Researcher: The target is the 3-hydroxyacyl-[acyl-carrier-protein] dehydratase FabZ from Streptomyces.

Target sequence: MSAASPLGDLELIRTGPKGAVGAFNAPEDGPVMAGHYPGFPVLPGVFLIEAADRTVRQWAKDSPAEPSGEVELVAMDRCRFHRPVFPGDRVRADVTVADNAAGLLFKAAIATNRGKVADIRLRYRVRDGRDQEEGTS

Starting minibinder: GDVYYDLRVKVVEEGGKRVLVLEVDDPGLPPPDPDDPDNLPEPLVRVEIVQDEDDPNIFRLRFIPYDAKTRKPLEEYSIEFTFRVD

Co-folded model of the target and the binder:
């Protein structure tokens, strides 16, 4: 059960076997921007994690190489923020598979037209639609 | 430098039980004030972690933004991440 995101709808710019690029628009105003912070409105960084996660999940649904179409979040290995996002900025989340040997690790490069905003690393597990339960433990 | 805060979320074991833990070096604060970088404002995002009542391997992490002036939580703008750990 999710509340409404201030970033609105995902626009899928590109998707491929190694990842995807999603775009979002930071709100021009509203209580999240105004309250964070009065006189200096910026988008709280946690919503950039949401942008990355939504882009990864869209990749999983669209990828012909990912049979389950679903991923489950295991950890946020790193969410490092370099620069604020201002009202009305267009936010791009470029997510790529960094390591799939030990699970599904995605690196997300978050940027606006002002430059690099964040480096986010999200770890998922893939739900295999053909998972065998016999003999597994 | 060029990093103004960092966070991580992972599962650890404490006293024989698994717990989802969030670690923050600068918990969602604005960029440092260039005129007074040593006097940063209080954190503006509340964090809630709840373990699922039916499945102990499921945790829900909520971030709740709040208005810095009124200190009122903005519950309708909260976001939630569901973690499955084994």
């Amino acid at each position: 059960m999710s509340a409404a995101s201030p970033l609105g709808d995902l626009e899928l710019i590109r998707t491929g076997p190694k990842g995807a690029v999603g775009a979002f628009n930071a709100p021009e105003d509203g209580p999240v921007m105004a309250g964070h912070y009065p006189g200096f409105p910026v988008l709280p960084g946690v919503f950039l994690i949401e942008a990355a996660d939504r882009t990864v999940r869209q990749w999983a649904k669209d990828s012909p190489a990912e049979p389950s179409g679903e991923v489950e979040l295991v950890a946020m290995d790193r969410c490092r923020f370099h620069r604020p996002v201002f009202p009305g900025d267009r936010v791009r989340a470029d997510v790529t598979v960094a390591d799939n040997a030990a699970g599904l690790l995605f690196k997300a490069a978050i940027a606006t037209n002002r430059g690099k905003v964040a480096d986010i690393r999200l770890r998922y597990r893939v739900r295999d639609g053909r998972d065998q339960e016999e003999g597994t433990s | 430098g060029d990093v103004y805060y960092d966070l991580r979320v992972k599962v650890v074991e404490e006293g024989g039980k698994r717990v989802l833990v969030l670690e923050v070096d600068d918990p969602g604060l604005p960029p440092p004030d260039p005129d007074d970088p040593d006097n940063l404002p209080e954190p503006l995002v509340r964090v809630e972690i709840v373990q699922d009542e039916d499945d102990p391997n499921i945790f829900r992490l909520r971030f709740i933004p709040y208005d810095a002036k009124t200190r009122k939580p903005l519950e309708e703008y909260s976001i939630e991440f569901t973690f499955r750990v084994d």

Modeller: All the structures and outcomes here are computed predictions, and real binding may differ.

Researcher: What happens with threonine in place of the binder's Asp2 and phenylalanine in place of its Tyr77?

Modeller: The ranking holds about level, so the starting design remains the parent sequence. Either residue at position 2 only grazes the target's Phe81 and His82. Phe77 rests against the target's Pro31 and Val32 just as the tyrosine does, which suggests that the hydroxyl is dispensable.

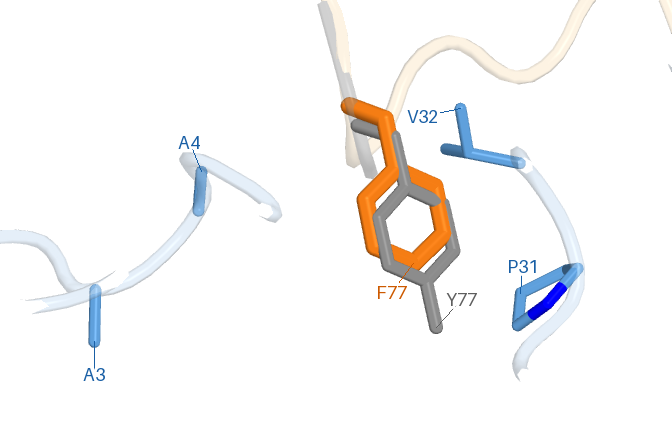
Phenylalanine in place of Tyr77 near the target's Pro31 and Val32, with the old side chain gray, the new one orange and target residues blue. Dashes in these pictures mark polar contacts in a single prediction; the discussion ignores those that don't recur across predictions.

Researcher: And arginine in place of the binder's Tyr77?

Modeller: It ranks far lower and is dropped. The model cannot place this variant reliably on the target, so its contacts are unknown. Pro31 and Val32 offer a nonpolar surface, which plausibly suits an aromatic ring better than a flexible, charged side chain.

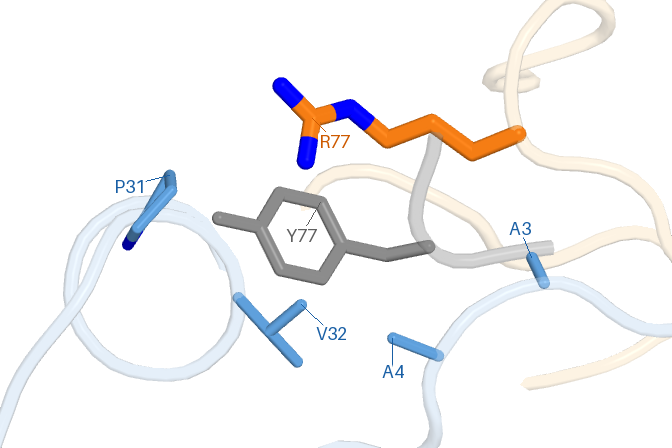
Arginine in place of Tyr77, laid onto the earlier design's pose beside the target's Pro31 and Val32.

Researcher: The next step puts leucine in place of the binder's Tyr4 and proline in place of its Asp36.

Modeller: This pair ranks higher and becomes the parent sequence. Leu4, in the first strand, keeps the backbone hydrogen bond to the target's Phe81 and the contacts with Phe81 and His82, while also reaching Arg83. The binder's Pro65 gains contact with the target's Val32. Position 36 has no lasting target contact either way, though proline might stiffen its loop. Neither mutation can be credited separately.

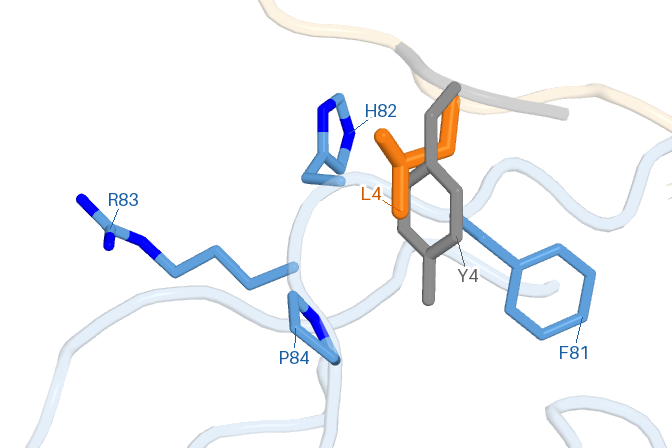
Leucine in place of Tyr4, with the target's Phe81, His82, Arg83 and Pro84.

Researcher: What about glycine in place of the binder's Asp67?

Modeller: There is no real change in rank, and the parent sequence stays. In this loop, aspartate brushes the target's Gly35 and glycine brushes its Pro31. The neighbouring binder residue, Ala68, loses its backbone hydrogen bond to Gly35, apparently at little cost.

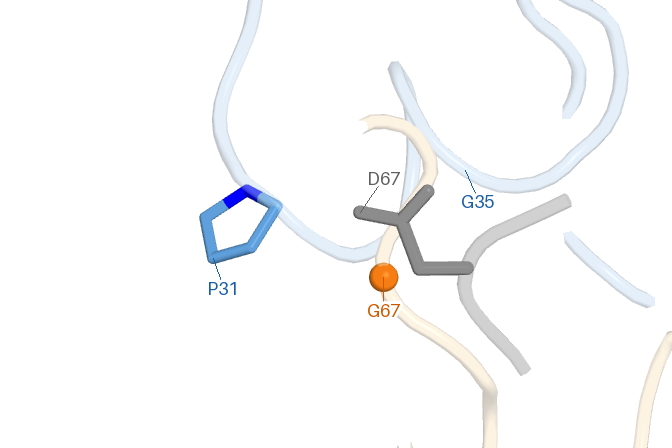
Glycine in place of Asp67, near the target's Pro31 and Gly35.

Researcher: How does tyrosine in place of the binder's Phe83 fare?

Modeller: It ranks far lower, so phenylalanine stays. Both rings, on the fifth strand, lie against the target's Leu73, Val74, Ala75 and Met76, so the contacts alone don't explain the drop. One possibility is that this nonpolar stretch offers the added hydroxyl neither room nor a hydrogen-bonding partner.

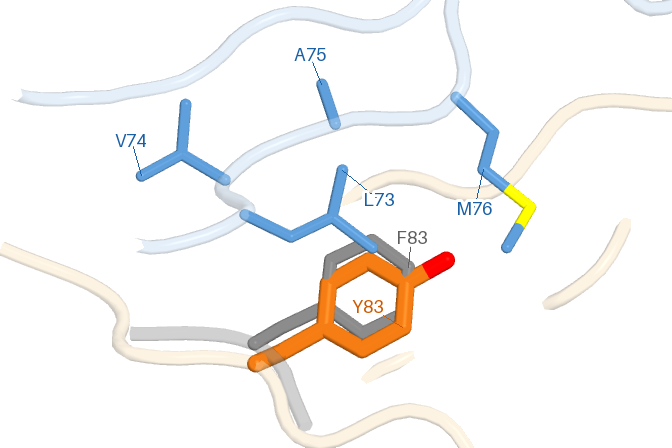
Tyrosine in place of Phe83, beside the target's Leu73, Val74, Ala75 and Met76.

Researcher: On the same binder strand, what about phenylalanine in place of Ile79 with leucine in place of Phe81?

Modeller: The combination ranks far lower and is set aside. Phe79 meets the same target residues as isoleucine: Val46, Phe47 and Glu50. Leu81 keeps the target's Asp53 and Leu73 but loses Ile49, Glu50 and Met76. A new backbone hydrogen bond from the binder's Ser78 to the target's Ser2 doesn't compensate. The lost reach at 81 is a likely cause, although crowding at 79 could contribute.

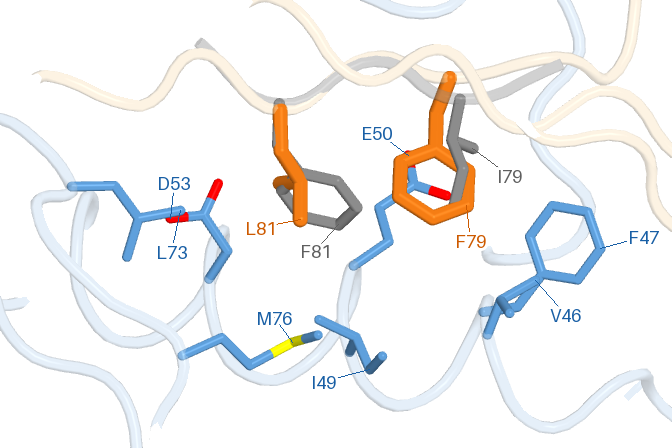
Phenylalanine in place of Ile79 and leucine in place of Phe81, with the target's Val46, Phe47, Ile49, Glu50, Asp53, Leu73 and Met76.

Researcher: And valine in place of the binder's Ile79, alone?

Modeller: It ranks about the same, leaving the parent sequence unchanged. The shorter side chain still touches the target's Val46 and Glu50 but no longer reaches Phe47. That particular contact seems to be optional.

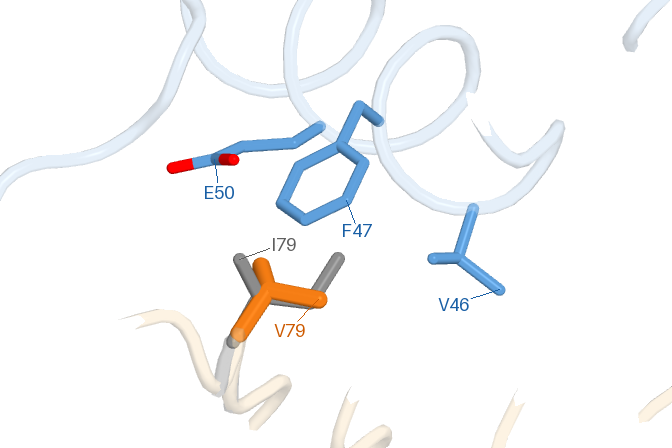
Valine in place of Ile79, near the target's Val46, Phe47 and Glu50.

Researcher: What does isoleucine in place of the binder's Val9 do?

Modeller: It sends the design far lower in rank and isn't kept. Both residues touch the target's Met76 and hydrogen-bond to it backbone to backbone. Elsewhere, the binder's Pro65 loses the target's Val32. So small a contact change hardly explains the result, but the extra carbon may crowd a snug spot where the strands pair.

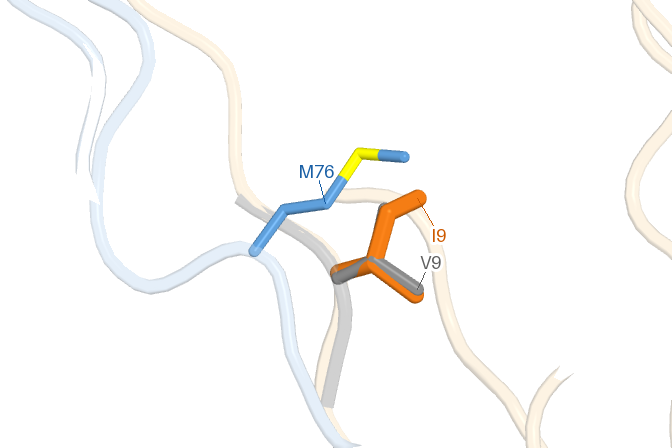
Isoleucine in place of Val9, beside the target's Met76.

Researcher: Next come valine in place of the binder's Leu7 and tyrosine in place of its Pro34.

Modeller: Together they rank lower, and both are discarded. Val7 keeps the backbone hydrogen bond to the target's Cys79 but loses leucine's contacts with Ile49, Cys79 and Phe81. Tyr34, in a loop, retains contact with the target's Tyr37, adds Phe40 and hydrogen-bonds to the backbone of Pro38. Lost nonpolar contact at 7 may outweigh those gains, but the mutations aren't separated.

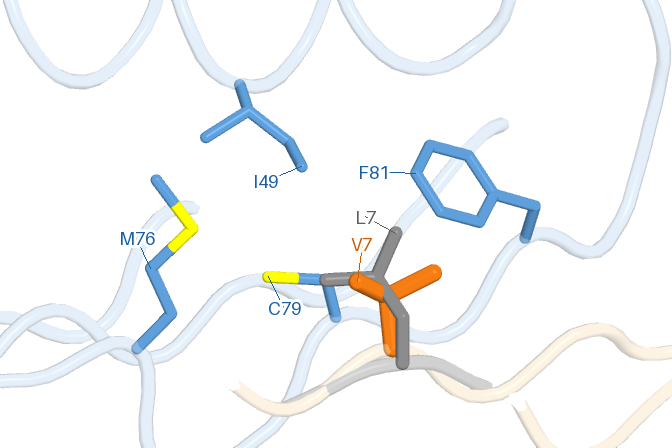
Valine in place of Leu7, with the target's Ile49, Met76, Cys79 and Phe81.

Researcher: What about valine in place of the binder's Phe63 and aspartate in place of its Tyr66?

Modeller: That variant ranks far lower, so the parent sequence stands. Both positions lie on the fourth strand. Val63 still touches the target's Val46, and position 66 only skims its Gly35 either way. However, the binder's Val45 loses the target's Val46, and the binder's Phe81 loses the target's Asp53. Removing both rings may unsettle the sheet that supports these contacts.

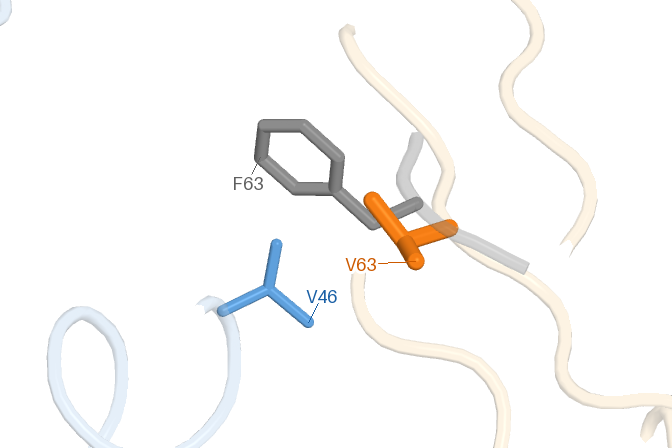
Valine in place of Phe63, beside the target's Val46.

Researcher: Suppose isoleucine in place of the binder's Val9 comes with methionine in place of its Val45.

Modeller: The ranking is far lower, and neither is kept. Ile9 holds the same contacts with the target's Met76, while Met45, on the third strand, adds the target's Pro44 to Val46. The binder's Pro65, Ala68 and Leu74 lose their links to the target's Phe47, Gly35 and Val32, respectively. Since Ile9 alone is already very costly, methionine's own effect is unclear.

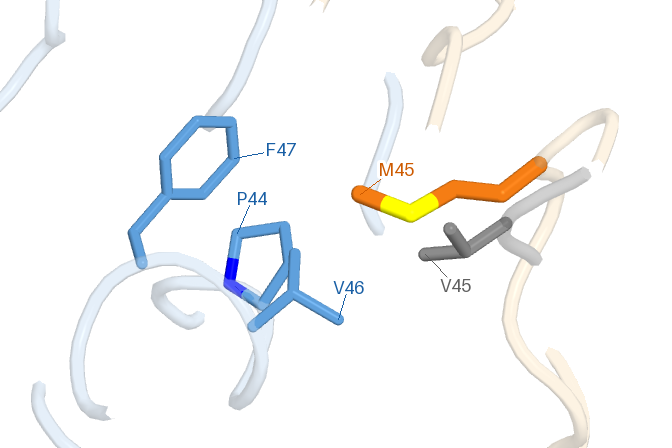
Methionine in place of Val45, near the target's Pro44, Val46 and Phe47.

Researcher: How about glutamate in place of the binder's Asp6?

Modeller: It ranks higher and is carried into the parent sequence. Glu6 keeps the contact and salt bridge with the target's Arg80 and also lies against Arg78. The longer side chain probably fits better beside these positively charged neighbours while preserving the complementary charge.

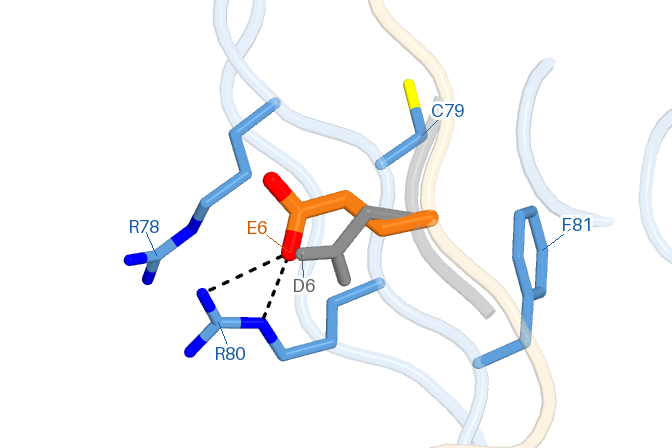
Glutamate in place of Asp6, with the target's Arg78, Cys79, Arg80 and Phe81.

Researcher: And asparagine in place of the binder's Asp67?

Modeller: The rank is essentially unmoved, so aspartate remains. In the current parent sequence it only grazes the target's Pro31, whereas asparagine settles against Gly35. With glycine also neutral, this position appears to need no negative charge.

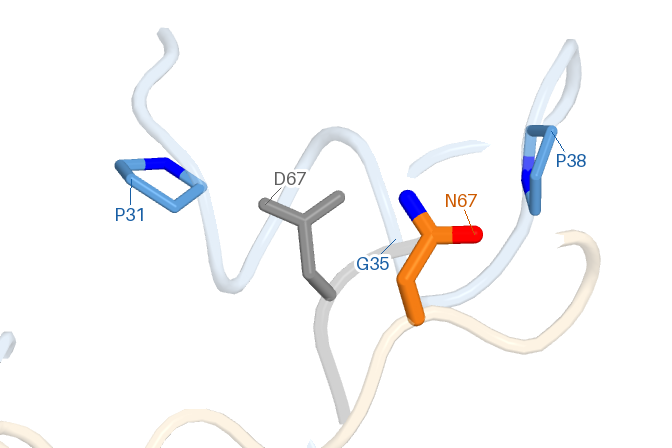
Asparagine in place of Asp67, near the target's Pro31, Gly35 and Pro38.

Researcher: What follows from glycine in place of the binder's Leu44 and leucine in place of its Ile79?

Modeller: The design ranks higher, and both join the parent sequence. Leu79 keeps isoleucine's contacts with the target's Val46, Phe47 and Glu50. Gly44 gives up a backbone hydrogen bond and most of its contact with the target's His36, but the binder's Glu42 now touches the target's Pro44 and hydrogen-bonds to the backbone of Val46. Glycine may let this loop settle differently, though leucine could share the credit.

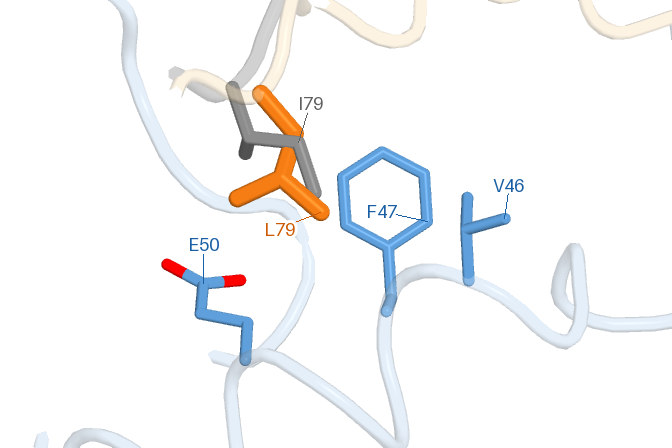
Leucine in place of Ile79, beside the target's Val46, Phe47 and Glu50.

Researcher: Now take isoleucine in place of the binder's Val9 with lysine in place of its Arg84.

Modeller: These rank lower and are left behind. Ile9 again preserves the contacts with the target's Met76. Like arginine, Lys84 touches the target's Glu72 and pairs with the backbone of Leu73, and its own backbone gains a hydrogen bond to Arg125. The contacts show no obvious penalty, but the earlier results make Ile9 the likelier cause.

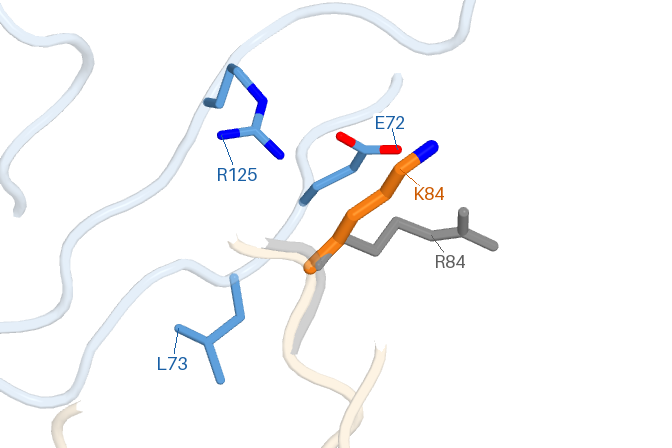
Lysine in place of Arg84, with the target's Glu72, Leu73 and Arg125.

Researcher: What about lysine in place of the binder's Glu23 and isoleucine in place of its Ala68?

Modeller: They rank on a par with the parent sequence and aren't adopted. Position 23, on the second strand, has no persistent target contact in either form. Ile68 keeps the backbone hydrogen bond to the target's Gly35 and adds contact with Tyr37 and Pro38. Touching more of the target doesn't necessarily improve a design.

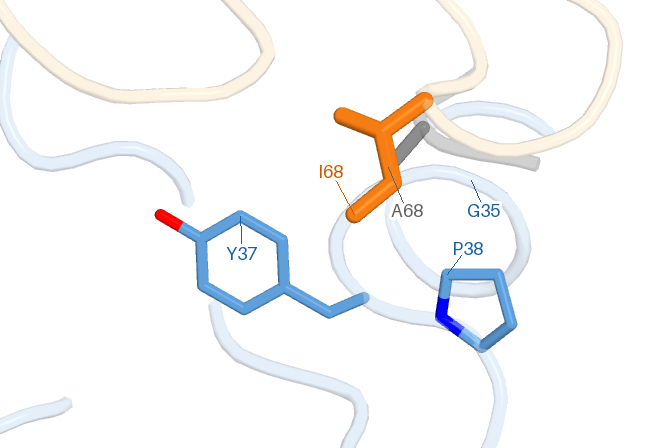
Isoleucine in place of Ala68, near the target's Gly35, Tyr37 and Pro38.

Researcher: And tryptophan in place of the binder's Glu6, with arginine in place of its Asp86?

Modeller: This step ranks lower, so both acids stay. Trp6 still lies against the target's Arg80 but loses the salt bridge and the Arg78 contact. At the binder's tip, Arg86 trades a salt bridge with the target's Arg125 for a positive charge close to Arg125 and Arg130. The binder's Arg84 also comes near the target's Arg127. Poorer charge matching is a reasonable explanation, with either mutation potentially responsible.

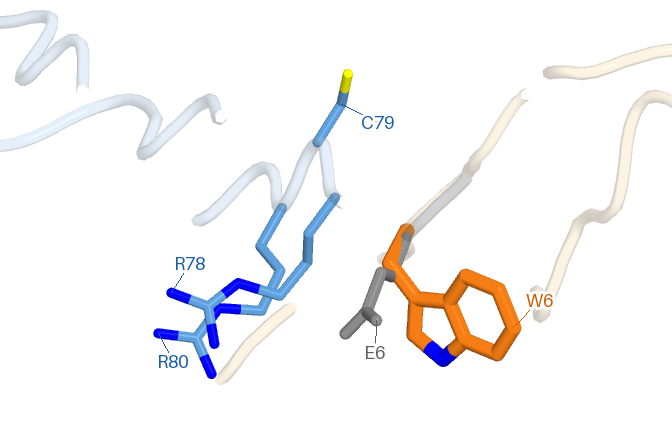
Tryptophan in place of Glu6, beside the target's Arg78, Cys79 and Arg80.

Researcher: Which design comes out best overall?

Modeller: The one carrying Leu4, Glu6, Pro36, Gly44 and Leu79. It ranks far higher than the starting design, and its interface is predicted with confidence.

Final sequence: GDVLYELRVKVVEEGGKRVLVLEVDDPGLPPPDPDPPDNLPEPGVRVEIVQDEDDPNIFRLRFIPYDAKTRKPLEEYSLEFTFRVD

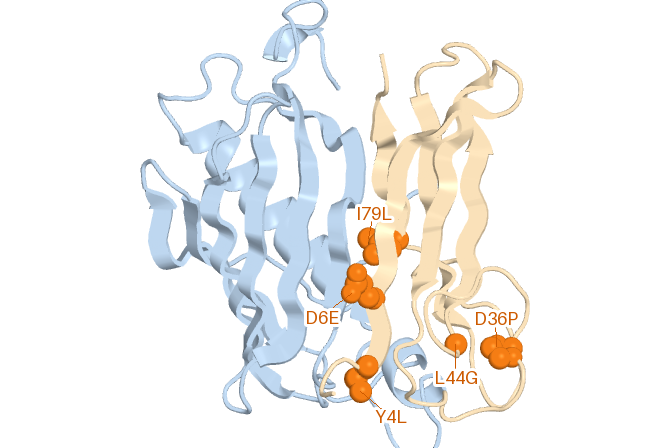
The final complex, with the target pale blue, the binder pale orange and side chains that differ from the start as orange spheres.

Researcher: So what does this target want from a binder?

Modeller: The predictions favor a strand that pairs with the target's backbone at Met76, Cys79 and Phe81. Along that binder strand, they favor a compact valine at 9, leucine at 7 reaching the target's Ile49, and glutamate at 6 beside its Arg78 and Arg80. Leu4 belongs to the best design, though it only appears together with Pro36.

The binder's fifth strand supplies much of the nonpolar contact: a medium-sized aliphatic side chain at 79 against the target's Val46, and phenylalanines at 81 and 83 covering its Ile49, Leu73 and Met76. An aromatic ring at binder position 77 suits the target's Pro31 and Val32, while an acid at 86 complements its Arg125. Gly44, introduced with Leu79, accompanies new hydrogen bonding from the binder's Glu42 to the target's backbone. Binder position 67 is forgiving.

The clearest things to avoid in the binder are isoleucine at 9, arginine at 77 and tyrosine at 83. Less certainly, because the evidence comes from paired mutations, the predictions disfavor smaller side chains at 7, 63 and 81, and removing the acids that face the target's arginines.